A tryptophan, the only one in its chain, stood out among the strands at one site on a bacterial YbjN domain-containing protein. That protein was the target for an 81-residue minibinder. Every structure described here was modelled, and every effect reflects a computed assessment of the interface rather than a measurement.

Target sequence: MNPALKAVRDYLESKGIKFEETAPNTIWFSLLVPTPETQGMPNRVVSCSIRIPQAIIQTLNFTVAVMAVELTDELFEHITSFFMRYQSTELKVGRIVVQPDGSILYHYCQFLGSGGNVDRFSVAAMITTAIIEISSIYKAKDDALRVLPKPTVSHFGLA

Starting binder: MTEDELLDRMFEEALAWLREEVGPEENAPAPRTPLQHILLAVIGGVGEVTPDGELVVHDEERARRIFKRAARAYLRAQRRR

Here is the predicted structure of the unmutated complex.
């Protein structure tokens, strides 16, 4: 077993977090994450994976499927532009990926040390920071949708 | 069975899995399949878990539409040669 994945497994076990290892070099789990409205009470289930891709330079990849929304082409461009700006000022370690199918992901990646190792404290920091950053994404999405111009426009000259 | 009927069944099965596996307190199930992953992402946008461990889906028809779109893409990628 890769030492970095062992460190992740040990962390999840220490926190009582259930996980599955059905895919090679991958750990799947879920987290309960609070939204800002709940004053810290966890109310959202997010799907998580931590994996080490087969590559010459090995990295630990942490991906969270935060939510999926219905997108039109207009909404996709708006949401993508909003989160590109949002993450540059509001996220410290992760980044947001908006996919054309409406999936909104949180992604974090770090290089592995010699022998495929990872610092134990960086695993804990990765997951706890992700919970904080993901919690804010729910509010940011609502803000992004609130500022979207609504198409209640009459055609020019036809009003 | 049509593709649309298959996708509806997949949604119903994934949703039933999540409703049964979600429990009281901070108990979140681990997804075992890509369809379960897709459902969790969908629920993140339109649902929540109560303190009693019950799943509330605020707009099940919207959840179904989003799920079916993502699941269709997954199935077509799986059938690719």
């Amino acid at each position: 077993m890769n030492p970095a994945l062992k460190a992740v497994r040990d962390y999840l076990e220490s926190k009582g977090i259930k996980f599955e290892e059905t895919a090679p070099n991958t750990i799947w789990f879920s987290l309960l994450v609070p939204t800002p409205e709940t004053q810290g009470m966890p109310n959202r289930v997010v799907s998580c994976s931590i994996r080490i891709p087969q590559a010459i330079i090995q990295t630990l990849n942490f991906t969270v499927a935060v939510m999926a929304v219905e997108l039109t082409d207009e909404l996709f461009e708006h949401i993508t532009s909003f989160f590109m700006r949002y993450q540059s000022t509001e996220l410290k370690v992760g980044r947001i990926v908006v996919q054309p199918d409406g999936s909104i992901l949180y992604h974090y990646c770090q290089f592995l040390g010699s022998g495929g190792n990872v610092d134990r404290f960086s695993v804990a920091a990765m997951i706890t920071t992700a919970i904080i950053e993901i919690s804010s994404i729910y509010k940011a999405k609502d803000d992004a949708l609130r500022v979207l111009p609504k198409p209640t426009v009459s055609h020019f000259g036809l009003a | 069975m049509t593709e649309d009927e298959l996708l509806d069944r997949m949604f119903e099965e994934a949703l039933a899995w999540l409703r049964e596996e979600v429990g009281p307190e901070e108990n979140a199930p681990a997804p075992r399949t890509p369809l379960q992953h897709i459902l969790l992402a969908v629920i993140g946008g339109v649902g929540e878990v109560t303190p009693d461990g019950e799943l509330v889906v605020h707009d099940e028809e919207r959840a179904r539409r989003i799920f079916k779109r993502a699941a269709r893409a997954y199935l077509r990628a799986q059938r690719r040669r």

All substitutions were in the binder, and each mutant was compared with the template, the best design up to that point. The starting binder could not be placed on the target with confidence.

## Ala30Ile

Ala30Ile was computed to be unfavorable. It put a branched hydrophobic side chain into a binder loop, but neither version had a reliable placement, so the comparison was uncertain and no contact could explain it.

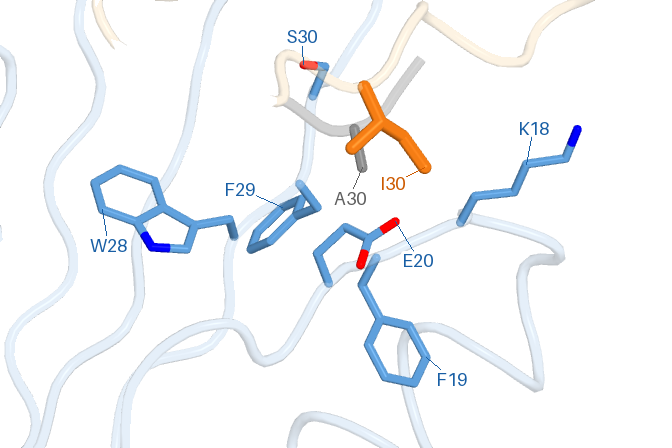
Ala30Ile near target Lys18, Glu20 and Trp28, with the old side chain gray, the new one orange and target residues blue, as in all close-ups. Here and below, any dashes link polar atoms that lie close in one sampled model; the text goes by what most predictions agree on, which may be fewer bonds.

## Arg32Lys, Ala41Tyr and Gly44Val

With Arg32Lys, Ala41Tyr and Gly44Val, predicted binding was reduced. The first kept a positive charge in the loop, and the others added bulk to helix 2. The binding mode remained unresolved, and their effects could not be separated.

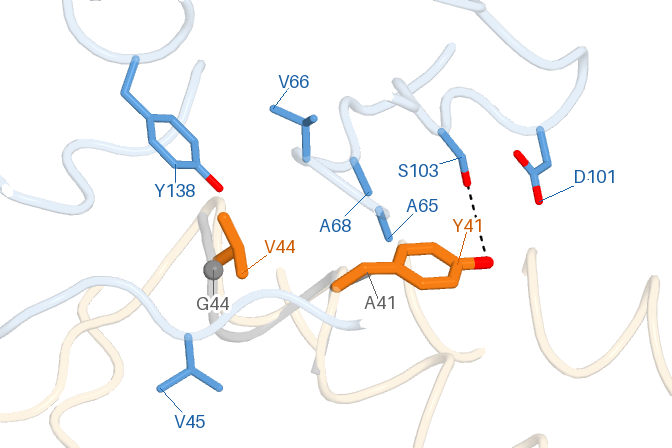
Gly44Val and Ala41Tyr near target Val45, Ala68 and Tyr138.

## Arg32Trp

Arg32Trp scored below the template. Exchanging the loop's charged side chain for a large aromatic one produced no trustworthy complex, leaving the cause unknown.

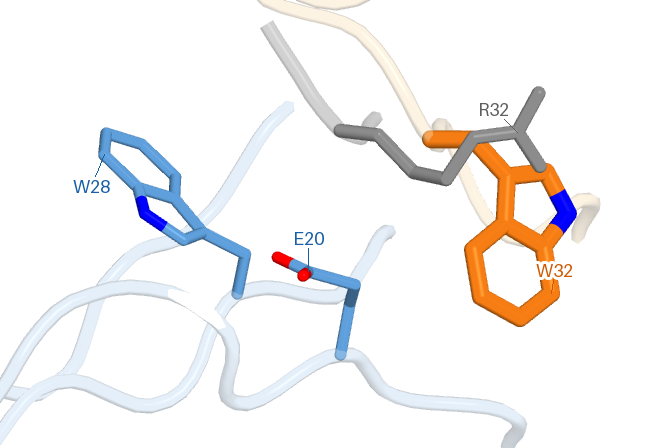
Arg32Trp near target Glu20 and Trp28.

## Glu25Arg, Ala41Tyr and Arg65Met

Combining Glu25Arg, Ala41Tyr and Arg65Met gave a predicted loss. This mutant reversed a loop charge, enlarged a helix 2 residue and removed a charge from helix 3, again without settling into a credible position.

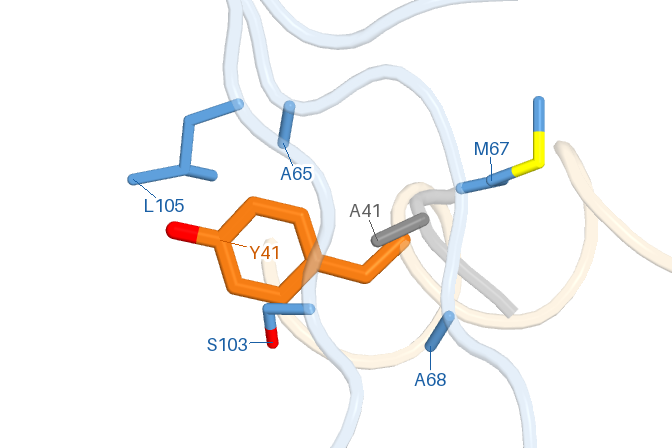
Ala41Tyr near target Ala65, Met67 and Ala68.

## Ala28Val, Ala30Val and Ile66Lys

Ala28Val, Ala30Val and Ile66Lys together were computed to be unfavorable. Two loop alanines became branched and a hydrophobic helix 3 residue became charged, but the placement was too doubtful to implicate any one of them.

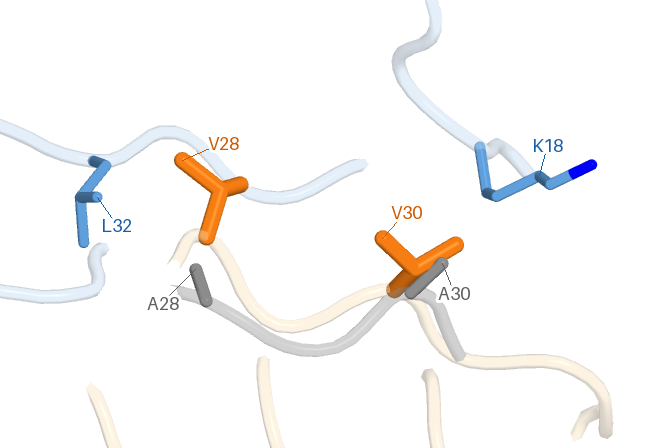
Ala30Val and Ala28Val near target Lys18 and Leu32, with the old binder overlaid on the new pose.

## Gly44Thr

Gly44Thr reduced predicted binding. Threonine branches close to the backbone and suits a helix rather poorly, although without a dependable model this was only a possible explanation.

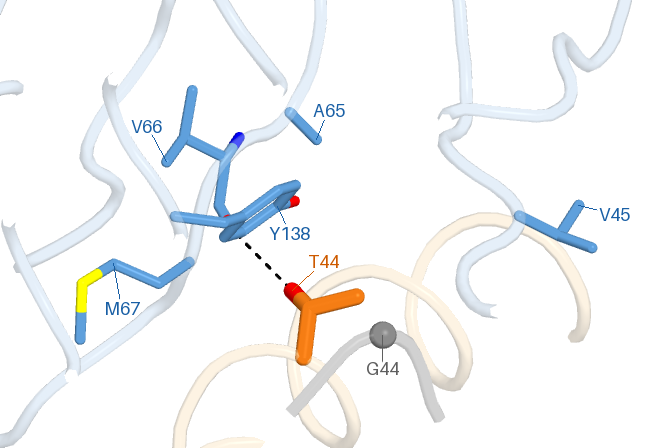
Gly44Thr near target Val45, Met67 and Tyr138.

## Gly44Ala

Gly44Ala improved predicted binding. The binder now took up a defined position, with Ala44 making a backbone hydrogen bond to target Arg44 and resting against target Met67. Alanine favors a helix more than glycine does, and its methyl group may have steadied helix 2 while fitting where threonine could not. This mutant became the template.

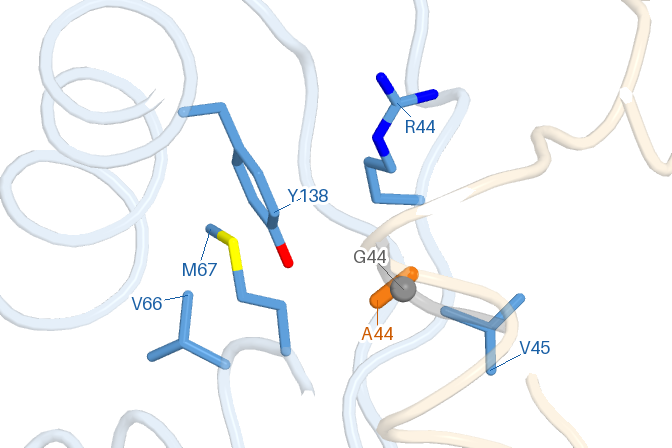
Gly44Ala near target Arg44, Met67 and Tyr138.

## Gln36His, Ala41Gln and Glu48Tyr

Gln36His, Ala41Gln and Glu48Tyr brought a large predicted gain. Position 36, in helix 2, had no consistent target contact before or after. Ala41 had shared a backbone hydrogen bond with target Ala68, whereas Gln41 lay across target Ala65, Met67 and Ala68 and hydrogen-bonded to the Met67 backbone. Glutamine can suit such a surface, offering methylene groups for packing and an amide for exposed main chain.

In strand 1, Glu48 had hydrogen-bonded to target Asn43 and formed a salt bridge with target Arg44; Tyr48 instead leaned on target Pro42, a common pairing of rings. Binder Arg69 gained a hydrogen bond to the backbone of target Asp101, while binder Gly47 lost one to target Arg44. No single substitution could be credited, and all three were carried forward.

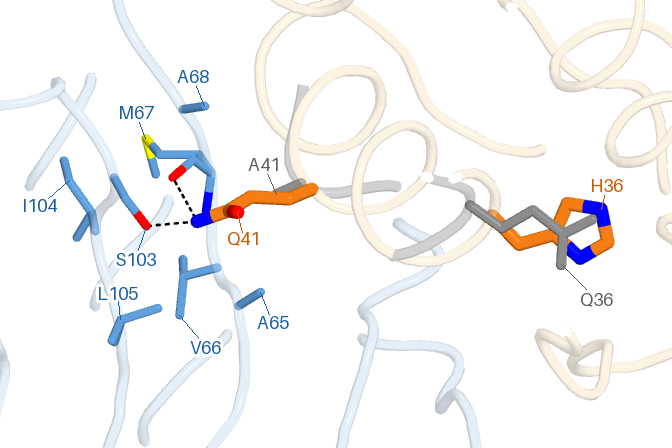
Ala41Gln and Gln36His, with target Ala65, Met67, Ala68 and Ser103.

## Ala28Ile, Tyr48Arg and Pro51Asp

The mutant carrying Ala28Ile, Tyr48Arg and Pro51Asp scored far below the template. Loop residue Ala28 had nestled against target Ser30, Leu31 and Leu32, Tyr48 had met target Pro42, and Pro51 had grazed the same target loop. No reliable arrangement survived. A new positive charge near target Arg44 might have contributed, but it was not tested alone.

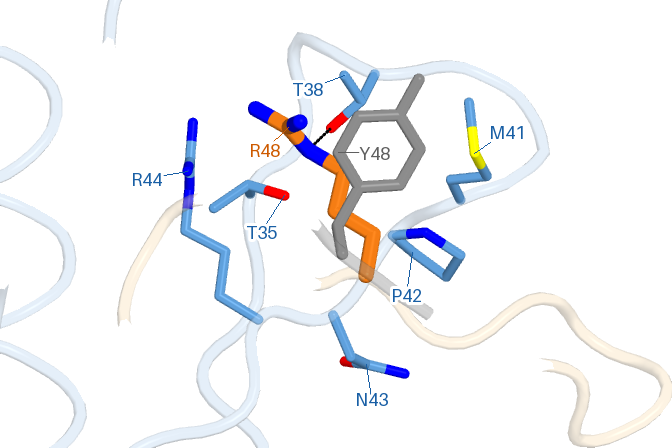
Tyr48Arg near target Pro42, Asn43 and Arg44.

## Ala28Ile

Ala28Ile alone caused a large predicted loss. Isoleucine touched the same three target residues as alanine, yet binder Pro29 parted from target Val45, and binder Ala44 from target Tyr138, its packing partner in the template. The extra bulk probably propped the binder away from the surface. This substitution could by itself have accounted for much of the preceding loss.

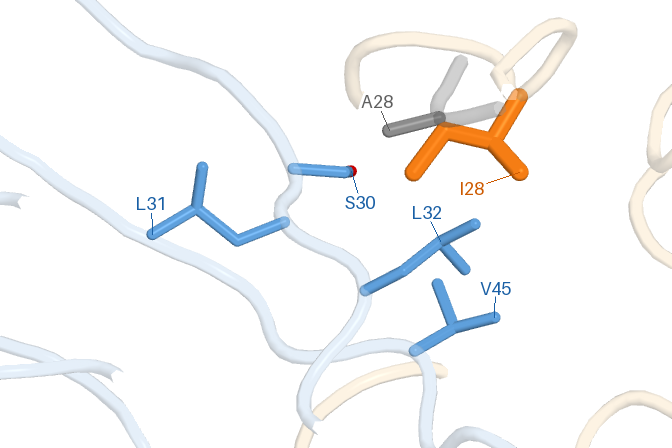
Ala28Ile against target Ser30, Leu31, Leu32 and Val45.

## Leu40Phe

Predicted binding was greatly reduced by Leu40Phe. This helix 2 leucine had covered target Val45 and Ser47; phenylalanine kept both and reached target Ser30, while binder Ala30 met target Glu20. However, binder Ala28 lost target Leu31, Pro29 lost target Val45, and Gln41 lost its hydrogen bond to target Met67. The rigid ring apparently won contacts at its neighbors' expense.

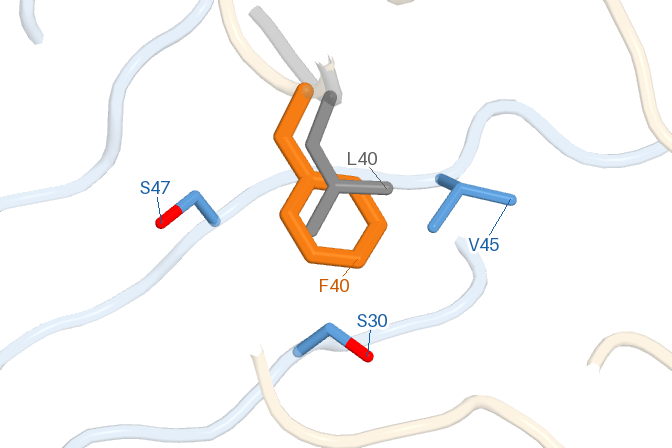
Leu40Phe against target Ser30, Val45 and Ser47.

## Ala28Ser, Ala44Val and Arg65Phe

Ala28Ser, Ala44Val and Arg65Phe were computed to be strongly unfavorable as a set. They altered both closely fitted alanines and removed the helix 3 charge that had paired with target Glu70. The model no longer placed the binder convincingly. Crowding by valine would agree with the threonine result at position 44, but any of the three could have been responsible.

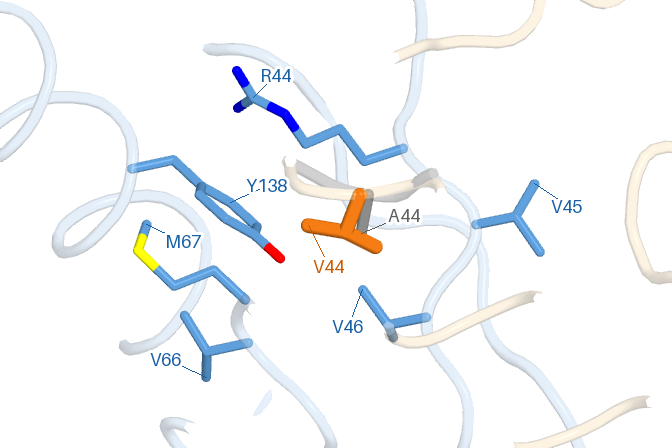
Ala44Val near target Arg44, Met67 and Tyr138.

## Asn27Asp, Gln41Val and Arg65Lys

A large predicted loss followed Asn27Asp, Gln41Val and Arg65Lys, and the binding mode became uncertain. Asn27 had only brushed target Leu32, and lysine retained the charge with which Arg65 had bridged to target Glu70. Valine, however, lacked the reach and amide that Gln41 had used at target Met67, making it a plausible but unproven cause.

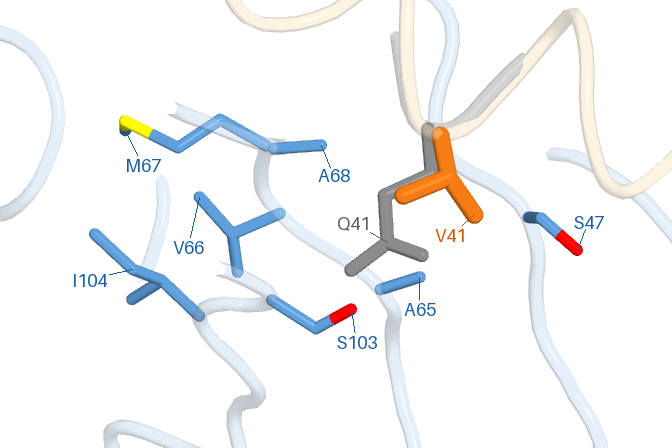
Gln41Val near target Ala65, Met67 and Ala68.

## Ala70Leu

Ala70Leu scored above the template. Alanine at this helix 3 position had made no lasting target contact, but leucine extended to target Asp101. Binder His37 also gained contact with target Ser47, Arg62 settled against target Glu70, and Gly47 recovered its backbone hydrogen bond to target Arg44. The longer side chain seems to have filled spare room at the edge and helped seat the whole binder. The substitution was kept.

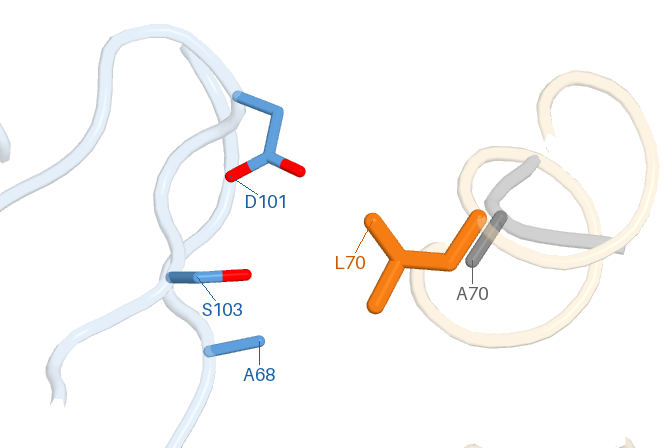
Ala70Leu near target Ala68, Asp101 and Ser103.

## Arg62Lys

Arg62Lys left predicted binding essentially unchanged. In helix 3, arginine had lain along target Glu70 and formed a salt bridge, whereas lysine scarcely reached it. The binder loop gained contacts with target Phe19, Trp28 and Phe29 but left Ser30, and the newly acquired His37 and Gly47 interactions disappeared. Either these changes balanced or the salt bridge mattered little. The template retained arginine.

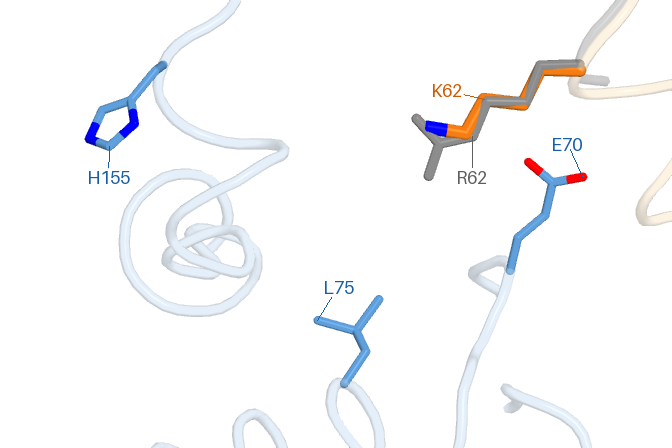
Arg62Lys near target Glu70, Leu75 and His155.

## Pro31Phe

Pro31Phe was computed to be highly unfavorable. Proline had sat against target Ser30, but phenylalanine only skimmed target Glu20. The binder shifted, separating its Ala28 from target Leu31 and its Pro29 from target Val45. Proline's compact, backbone-restraining ring may have held the loop in a shape that matched the target strands.

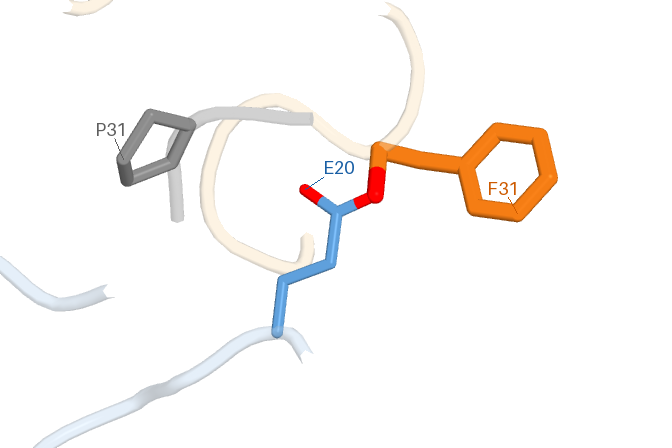
Pro31Phe near target Glu20, with the old binder overlaid on the new pose.

## Ala44Trp

With Ala44Trp, predicted binding fell sharply. Tryptophan touched target Arg44, Met67, Tyr138 and Lys141, but alanine's backbone hydrogen bond to target Arg44 was gone. The binder moved, and its Pro31 left target Ser30. Like the earlier variants here, this suggested room for a methyl group and little more.

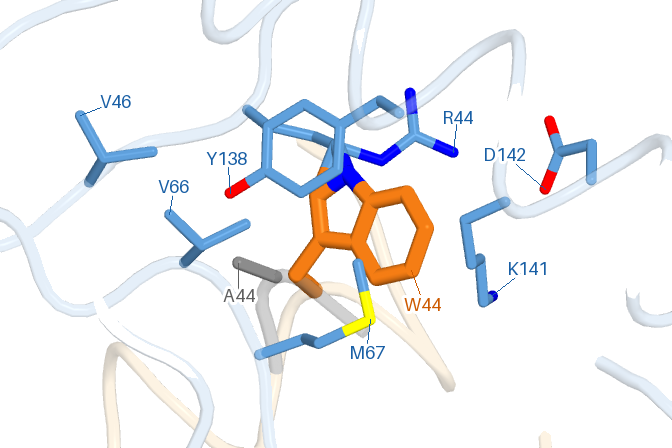
Ala44Trp among target Arg44, Met67, Tyr138 and Lys141.

## Ala28Leu

Ala28Leu scored far below the template. Leucine kept alanine's partners and added target Val45. The binder loop rearranged its contacts: Asn27 hydrogen-bonded to target Lys18, Ala30 met target Phe19, and Pro31 exchanged target Ser30 for Phe29. As with isoleucine, bulk here probably disturbed a close fit, and additional contacts did not compensate.

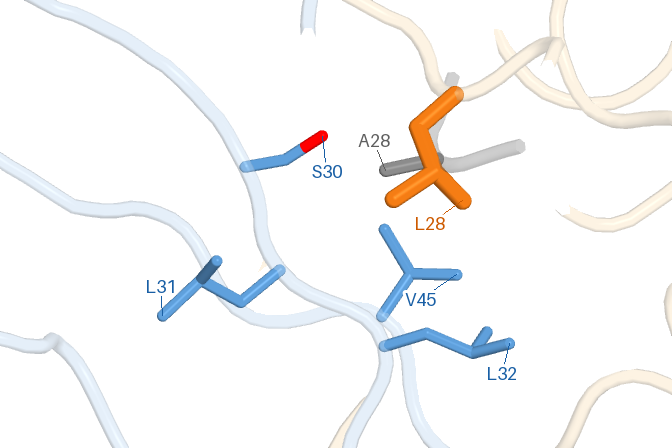
Ala28Leu against target Ser30, Leu31, Leu32 and Val45.

## The design and its target

The best design was the Ala70Leu mutant, which also carried Gln36His, Ala41Gln, Gly44Ala and Glu48Tyr. It scored far above the starting binder and had a confidently predicted interface.

Final binder: MTEDELLDRMFEEALAWLREEVGPEENAPAPRTPLHHILLQVIAGVGYVTPDGELVVHDEERARRIFKRLARAYLRAQRRR

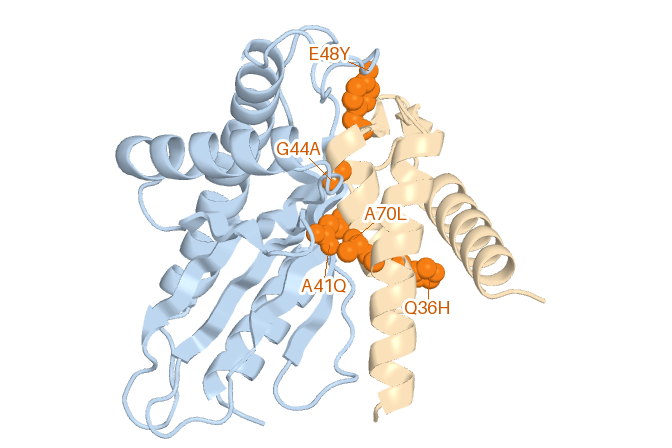
The final complex, with the target pale blue, the binder pale orange and side chains that differ from the start as orange spheres.

The predictions favored a close fit against the target's strands. In the binder loop, this meant a small Ala28 against target Ser30 to Leu32, Pro29 beside target Val45, and a compact Pro31 at target Ser30. In helix 2, His37 met target Trp28 and Ser47, leucine at 40 covered target Val45, and alanine at 44 allowed a backbone hydrogen bond to target Arg44. Gln41 supplied reach and hydrogen bonds to target Met67 and Ser103, and Tyr48 a ring against target Pro42, although these two were favored only as part of a group.

Binder Gly47 and Val49 added backbone hydrogen bonds to target Arg44 and Asn43. In helix 3, Ile66 and Arg69 engaged the target stretch from Ala68 to Leu71, positive residues at 62 and 65 faced target Glu70, with lysine tolerated at 62, and leucine was preferred to alanine at 70. What the predictions most clearly disfavored was extra bulk at binder positions 28, 31, 40 and 44, where larger side chains cost contacts elsewhere in the interface.